Q: Which surface of the target does this binder cover? The target is archease from an Actinomycetes bacterium, and the design is a 67-residue minibinder.

Target sequence: MEEPRRWDPAGREEAYQDLDHPADVFLEVWGGDLPSLFENALFALYDHLAELETFDVEREEEIRLHAKDYSEALRALLAEALYRFETECFVAIRAEIAVDDAAVDQVGVTARLKGEVVDKTRHRLLTEVKAVTYHQLAVERAPEGGWKATLLFDV

Starting binder: NEEIKEIIREILKVLHRELERLQEYFYEVGFDPYEGEEPEDEEVEEVLQIFKEFREIFRYLRELLNQ

In silico complex, binder last:
């Protein structure tokens, strides 16, 4: 079993790319499979919220959810992650993701997020994200193989 | 005091669930509550006002929790 990789600047370009948008954070995210896509989307969220290099793994959070399709599952995962950041000040720097899409019209996601609570003496917060929106939300097979998603964070 | 903070956490949890439900509503009816457009449907307009109020309350309570 492969250990979850710490999210860092070296892996950023393989995980996601900012797209041009006049006001909000618009992203393209990539992954070789659905768990990797969902992981990289979480990376993109936290990478915008905080300077991740100074965080350690001291705590684990688990998110379990179901949705009708991949796009709703991804948005719901990110929305729950944002909620926990907002109310518990938790920032993840690794995750283990399982996606269960065996049933028709039902996608299950289990995400084990690893990181710590923000300490203002050690950590720096960056962008305030107000919401993970449905705007231009898409999860698709990539033409070159793997998966890609587009996401917009309201800031 | 810790009792008050626990009450705030429970309120935030309820608000989070309701805000998610309202976003699902907007998705189903094809309205984007973040683009600043005026809704054409009177029902959508009413739900949008509730959504905005809940978001303001959520942010206020979050600030109280973190004091």
């Amino acid at each position: 079993m492969e250990e979850p990789r710490r999210w860092d600047p070296a892996g950023r370009e393989e995980a996601y790319q900012d797209l041009d948008h006049p006001a909000d954070v618009f992203l393209e995210v990539w992954g070789g499979d659905l768990p990797s896509l969902f992981e990289n989307a979480l990376f993109a969220l936290y990478d915008h919220l905080a300077e991740l290099e100074t965080f350690d793994v001291e705590r684990e959070e688990e998110i379990r959810l179901h949705a009708k399709d991949y796009s709703e599952a991804l948005r719901a995962l990110l929305a729950e992650a944002l909620y926990r950041f907002e109310t518990e000040c938790f920032v993840a720097i690794r995750a283990e993701i399982a996606v269960d899409d065996a049933a028709v019209d039902q996608v299950g996601v289990t995400a084990r997020l690893k990181g710590e609570v923000v300490d203002k003496t050690r950590h720096r917060l960056l962008t305030e994200v107000k919401a993970v929106t449905y705007h231009q939300l898409a999860v698709e097979r990539a033409p070159e193989g793997g998966w890609k998603a587009t996401l917009l964070f309201d800031v | 005091n810790e009792e008050i903070k626990e009450i705030i956490r429970e309120i935030l949890k309820v608000l989070h669930r309701e805000l998610e439900r309202l976003q699902e509503y907007f998705y189903e009816v094809g309205f984007d509550p973040y683009e600043g457009e005026e809704p054409e449907d009177e029902e959508v307009e009413e739900v949008l006002q509730i959504f905005k109020e809940f978001r303001e309350i959520f942010r206020y309570l979050r600030e109280l929790l973190n004091q």

A: Its two helices and their connecting loop cover a largely acidic helical stretch of the target, plus neighboring strands and loops. The first helix runs from target T87 and Y83 to R75 and Y134, the loop lies by A131, T133 and H135, and the second helix reaches Y83, E86 and E128. Residues cited from 68 upward are the target's, and lower numbers are the binder's. All structures and binding outcomes here are computed estimates, with nothing measured.

Q: How do L12->A and R59->D together affect affinity?

A: They have no discernible predicted effect, so the starting design remains the parent sequence, the one on which mutants are built. A12 gives up leucine's contact with target T87, and position 59 trades a salt bridge to E128 for one to K130. The binder also shifts, making and breaking hydrogen bonds elsewhere, so gains may offset losses.

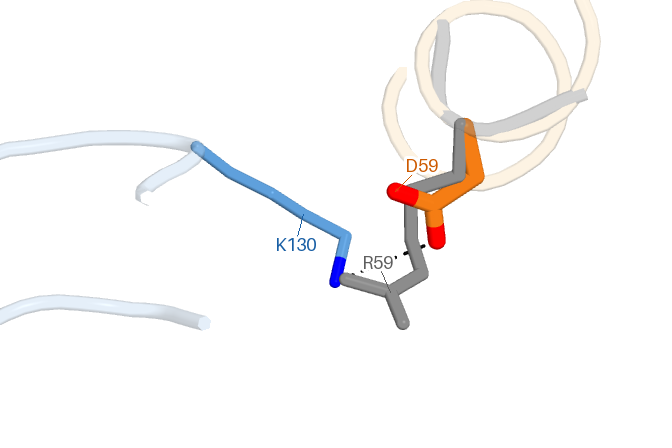
R59->D near target K130, with the old binder laid onto the new pose, the old side chain gray, the new one orange and the target blue. In every panel, a dashed line is a polar contact in that particular model; the text goes by what most predictions agree on, which may be fewer bonds.

Q: Briefly, how do E24->G and R62->L change binding?

A: They boost predicted binding, and this mutant becomes the parent sequence. G24 drops a faint contact with target Y134. L62 rests against E86 as arginine does, but without the salt bridges to E86 and E128. Lost contacts alone don't explain a gain, and neither replacement can be credited separately.

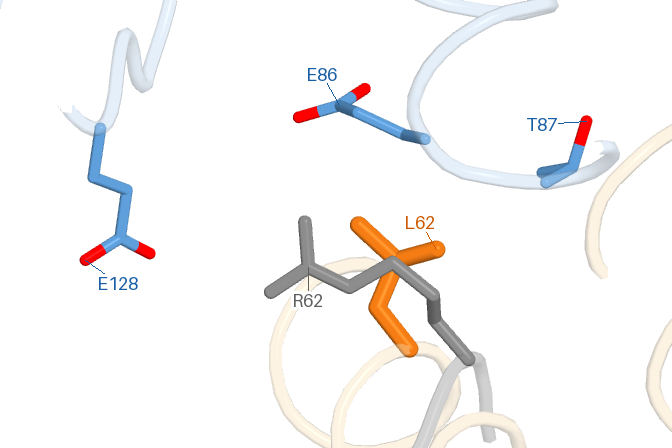
R62->L beside target E86, T87 and E128.

Q: Is there any binding benefit from K13->H?

A: No benefit and no harm are predicted, so it isn't kept. Lysine only grazes target Y83, while histidine makes a backbone hydrogen bond with it, which apparently adds little.

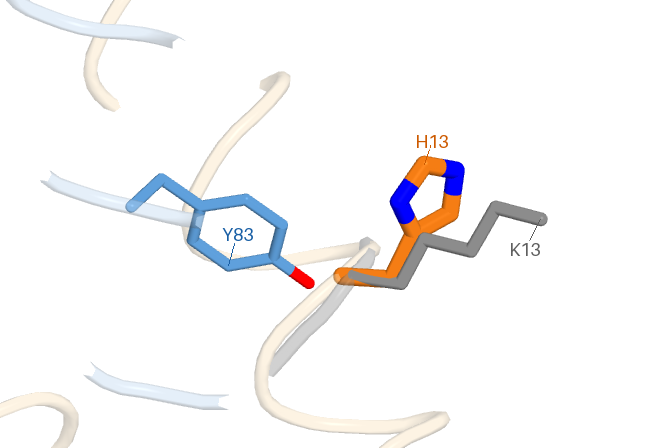
K13->H beside target Y83.

Q: What do R9->K and L62->F do to affinity?

A: Predicted affinity decreases sharply, and both are dropped. K9 stays at the fringe of target Y83 and T87 and now brushes E88. F62 still lies against E86, while binder Y34 loses target A131. The ring may be too bulky for position 62, but these modest changes don't establish the cause.

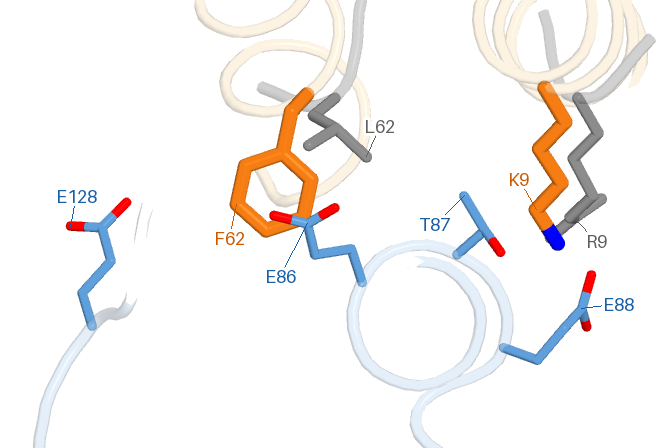
L62->F and R9->K with target E86, T87, E88 and E128.

Q: How does binding change when R9->K comes with N66->H?

A: This pair boosts modelled binding, and both join the parent sequence. K9 now forms a salt bridge with target E88, and H66 hydrogen-bonds to the backbone of E86, which asparagine scarcely reaches. Either could help. Finding K9 in an improved mutant also casts suspicion on F62 in the previous one.

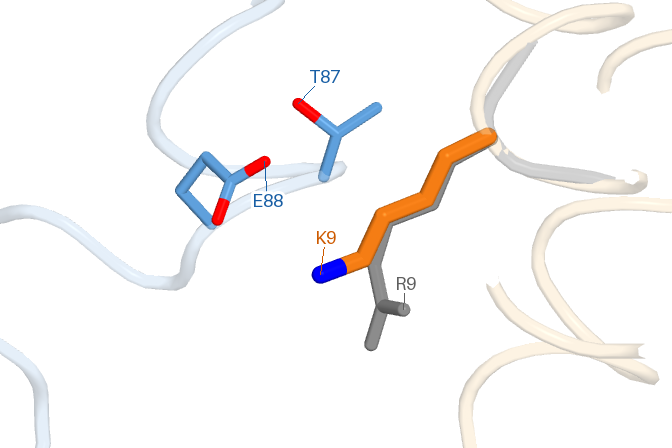
R9->K near target T87 and E88.

Q: Does binding gain anything from K13->F with L65->D?

A: Nothing. The pair is a predicted liability and is discarded. Both positions keep only marginal contacts, 13 with target Y83 and 65 with T87, but binder K9 loses its salt bridge to E88. A new carboxylate near the target's E86 and E88 is plausibly unwelcome.

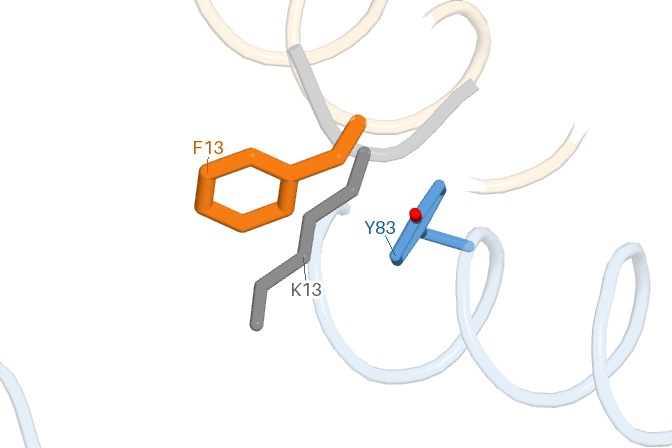
K13->F next to target Y83.

Q: What is the effect of Q23->K and L62->I on affinity?

A: None is discernible in the prediction, and the parent sequence stands. Q23 hydrogen-bonds to target R75 and leans on Y134, whereas K23 loses both interactions and lies against the like-charged R75. That looks unfavorable, yet no net cost shows. I62 preserves the contact with E86.

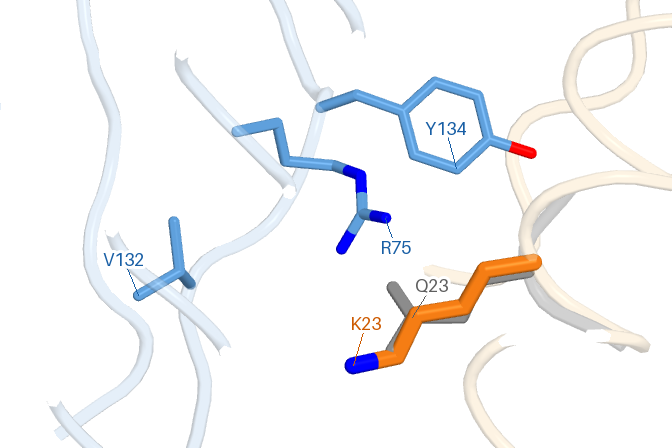
Q23->K among target R75, V132 and Y134.

Q: What do K13->F and E35->S do to binding?

A: They leave computed binding as is, and neither is retained. Here F13 settles against target Y83 with a backbone hydrogen bond, while S35 lets go of H135. Since phenylalanine is tolerated in this mutant, L65->D looks the likelier cause of the earlier decline.

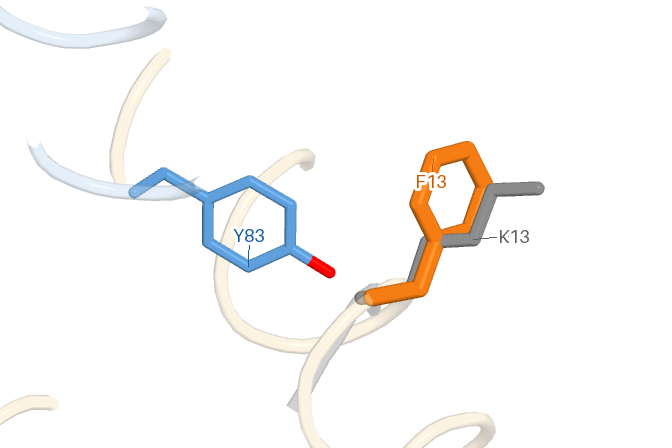
K13->F with target Y83.

Q: Any benefit from Q23->M?

A: Yes, a predicted benefit, and M23 enters the parent sequence. Methionine gives up the hydrogen bond to target R75 but nestles against both R75 and Y134, and binder Y27 gains contact with K68. A flexible, uncharged chain probably suits the aromatic ring and the arginine's hydrocarbon stem better than glutamine or lysine does.

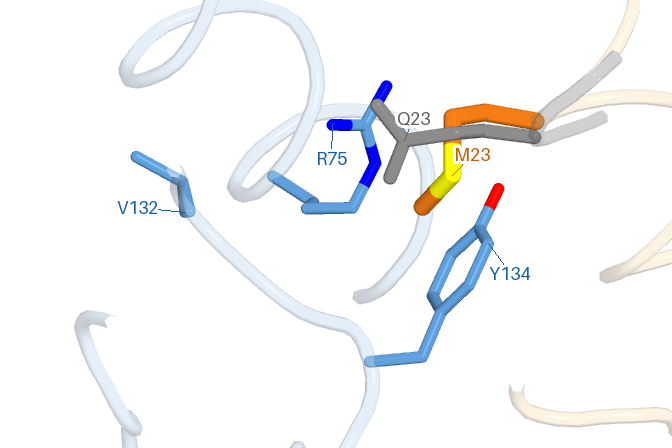
Q23->M among target R75, V132 and Y134.

Q: How does affinity respond to Y34->V and L62->N?

A: It is predicted to fall steeply, so neither carries forward. V34 keeps target T133 but exchanges A131 for D154, and neighboring binder E35 loses H135. N62 substitutes a hydrogen bond to the E86 backbone for leucine's packing. Losing nonpolar surface at either site could be responsible.

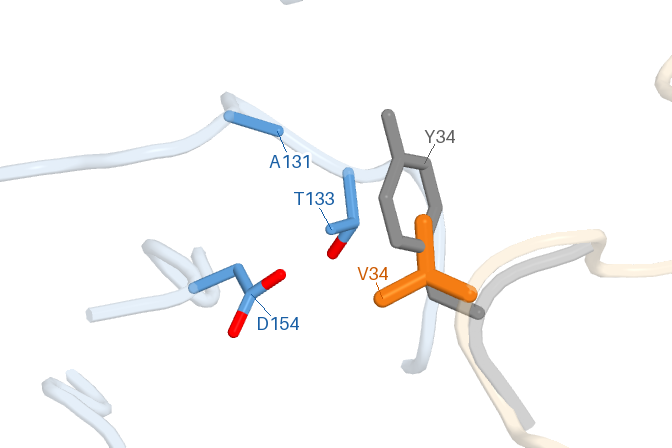
Y34->V near target A131, T133 and D154.

Q: And how does Y34->F alone change binding?

A: It leaves predicted binding where it is, and tyrosine stays. Phenylalanine covers target A131 and T133 just as tyrosine does, suggesting that the ring supplies the contact and the hydroxyl is dispensable.

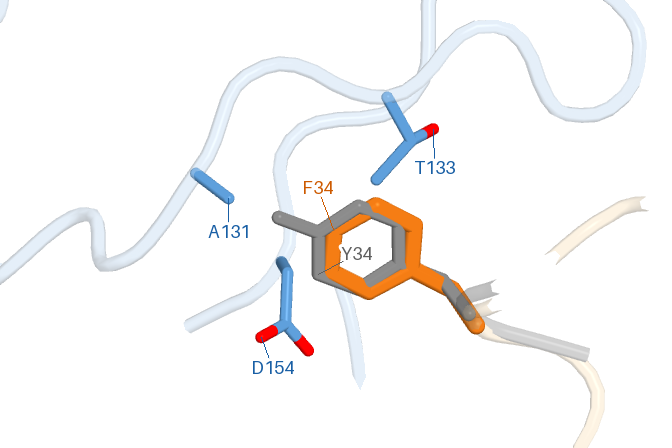
Y34->F near target A131, T133 and D154.

Q: Is anything gained by combining K13->H with Y34->F?

A: Neither gain nor harm is expected, so the parent sequence is unchanged. H13 again makes a backbone hydrogen bond with target Y83, and F34 reaches D154 as well as A131 and T133. Replacements that are neutral separately stay neutral together here.

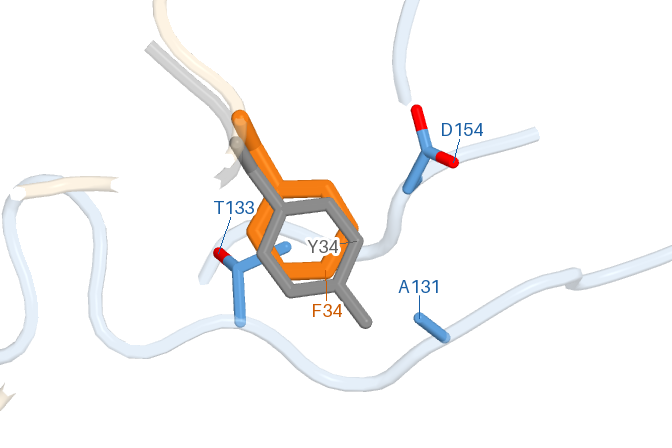
Y34->F in the double mutant, with target A131, T133 and D154.

Q: What effect does V47->T have on affinity?

A: It has no discernible modelled effect and isn't adopted. Neither side chain at this second-helix position holds a steady contact with the target. Binder Y27 slips off target K68, at no evident cost.

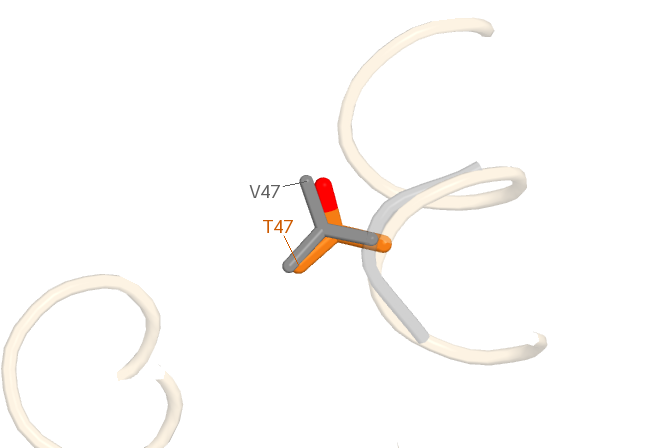
V47->T, with no target residue close enough to draw.

Q: How does the charge reversal K13->E alter binding?

A: It leaves expected binding as is, so lysine remains. E13 turns a glancing contact with target Y83 into packing and a backbone hydrogen bond, while Y27 again loses K68. Charge seems to matter little at position 13.

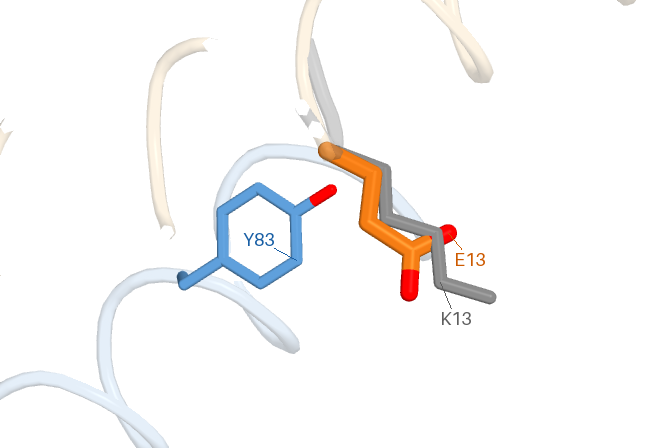
K13->E beside target Y83.

Q: Do E35->S and R59->F bring any benefit?

A: The prediction shows neither benefit nor harm, and both are set aside. S35 loses target H135, F59 keeps contact with K130 but forfeits the salt bridge to E128, and Y27 leaves K68. None of those lost contacts appears essential.

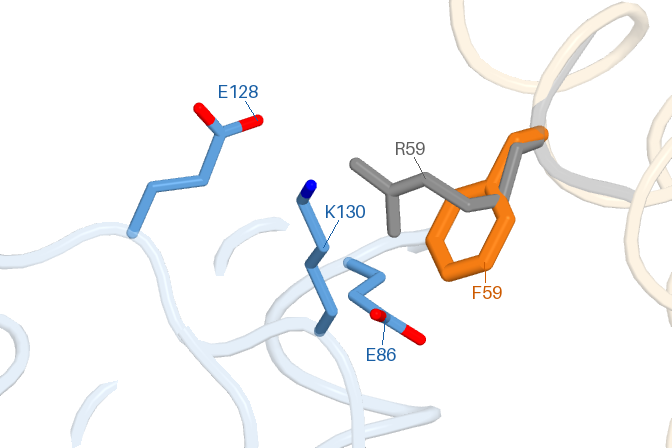
R59->F with target E86, E128 and K130.

Q: What happens to affinity with Y27->H and L65->A?

A: Computed affinity decreases, and the parent sequence holds. Y27 spans target K68, D69, E72 and Y134 and hydrogen-bonds to D69, but the smaller histidine retains only Y134. A65 no longer reaches T87, although binder L62 and H66 now do. Packing also lapses between H16 and E80, M23 and R75, and D32 and H135. Shrinking either side chain could contribute.

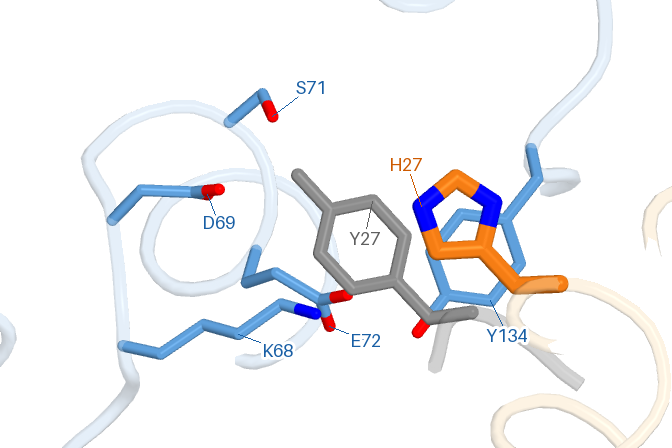
Y27->H among target K68, D69, S71, E72 and Y134.

Q: Briefly, what do K9->Y and E20->L do to binding?

A: They erode predicted binding severely and are rejected. Y9 touches target T87 and hydrogen-bonds to E88, but lysine's salt bridge is gone. L20 loses glutamate's salt bridge to R75 and merely skims R75, A79 and E80. Binder L12 also comes off T87. The missing charge pairs are a likely cause, though their shares can't be separated.

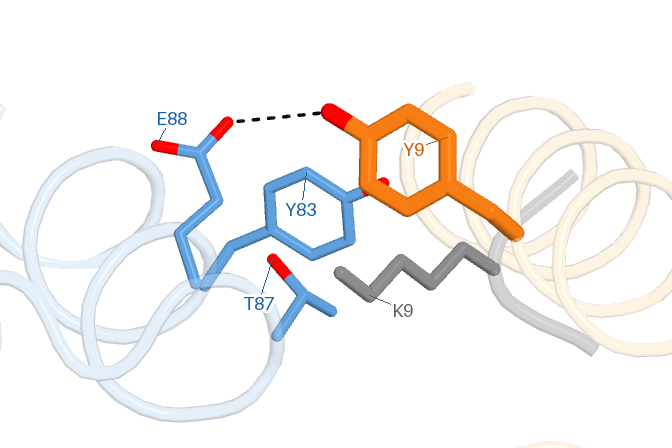
K9->Y near target Y83, T87 and E88.

Q: Any advantage from K13->A with L62->I?

A: No advantage or penalty is predicted, and neither is kept. A13 makes a backbone hydrogen bond with target Y83, which lysine hardly touches, so that bond needs no large side chain. I62 sits on E86 much as leucine does.

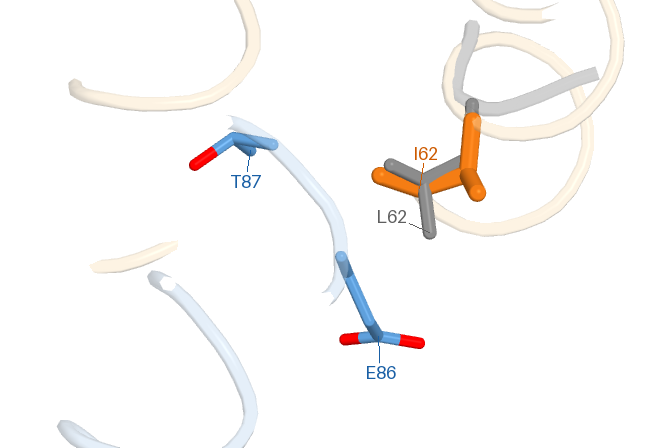
L62->I beside target E86 and T87.

Q: Which design comes out best overall?

A: The one carrying R9->K, Q23->M, E24->G, R62->L and N66->H. It is predicted to bind far better than the starting design, and its interface is modelled with confidence.

Final binder: NEEIKEIIKEILKVLHRELERLMGYFYEVGFDPYEGEEPEDEEVEEVLQIFKEFREIFRYLLELLHQ

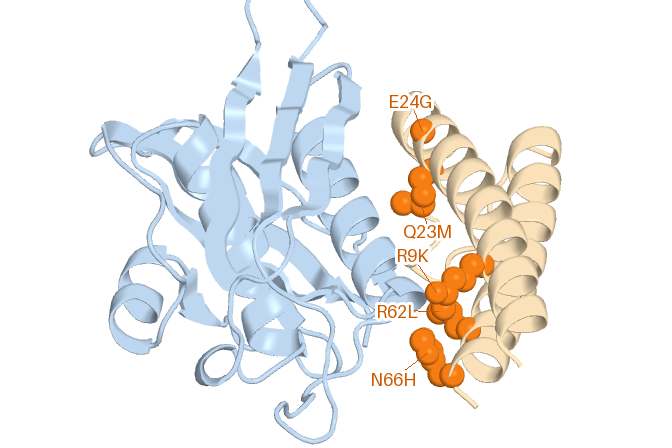
The final complex, with the target pale blue, the binder pale orange and side chains that differ from the start as orange spheres.

Q: So what does this target want from a binder?

A: Along the first helix, the predictions favor a flexible nonpolar residue at 23, against target R75 and Y134. Methionine there is the only gain traced to a single replacement. From paired replacements, and so less certainly, they favor lysine at 9 facing E88, an acid at 20 facing R75, and tyrosine at 27 reaching from D69 to Y134.

On the second helix, they favor leucine or isoleucine at 62 on target E86, leucine at 65 on T87, and histidine at 66 by the E86 backbone. In the loop, either tyrosine or phenylalanine serves at 34, over A131 and T133. Binder H16, E28, D32, R55 and F58 also engage the target, but go untested, and the contribution of G24 is unresolved. Positions 13, 35, 47 and 59 tolerate the replacements tried in at least one setting.

The predictions argue against removing the charges at 9 and 20 together, shrinking the rings at 27 or 34, placing phenylalanine or asparagine at 62, and placing aspartate or alanine at 65, though each warning rests on a double mutant. They favor keeping complementary charges and well-fitted nonpolar side chains, while an added hydrogen bond, as at position 13, need not bring any gain.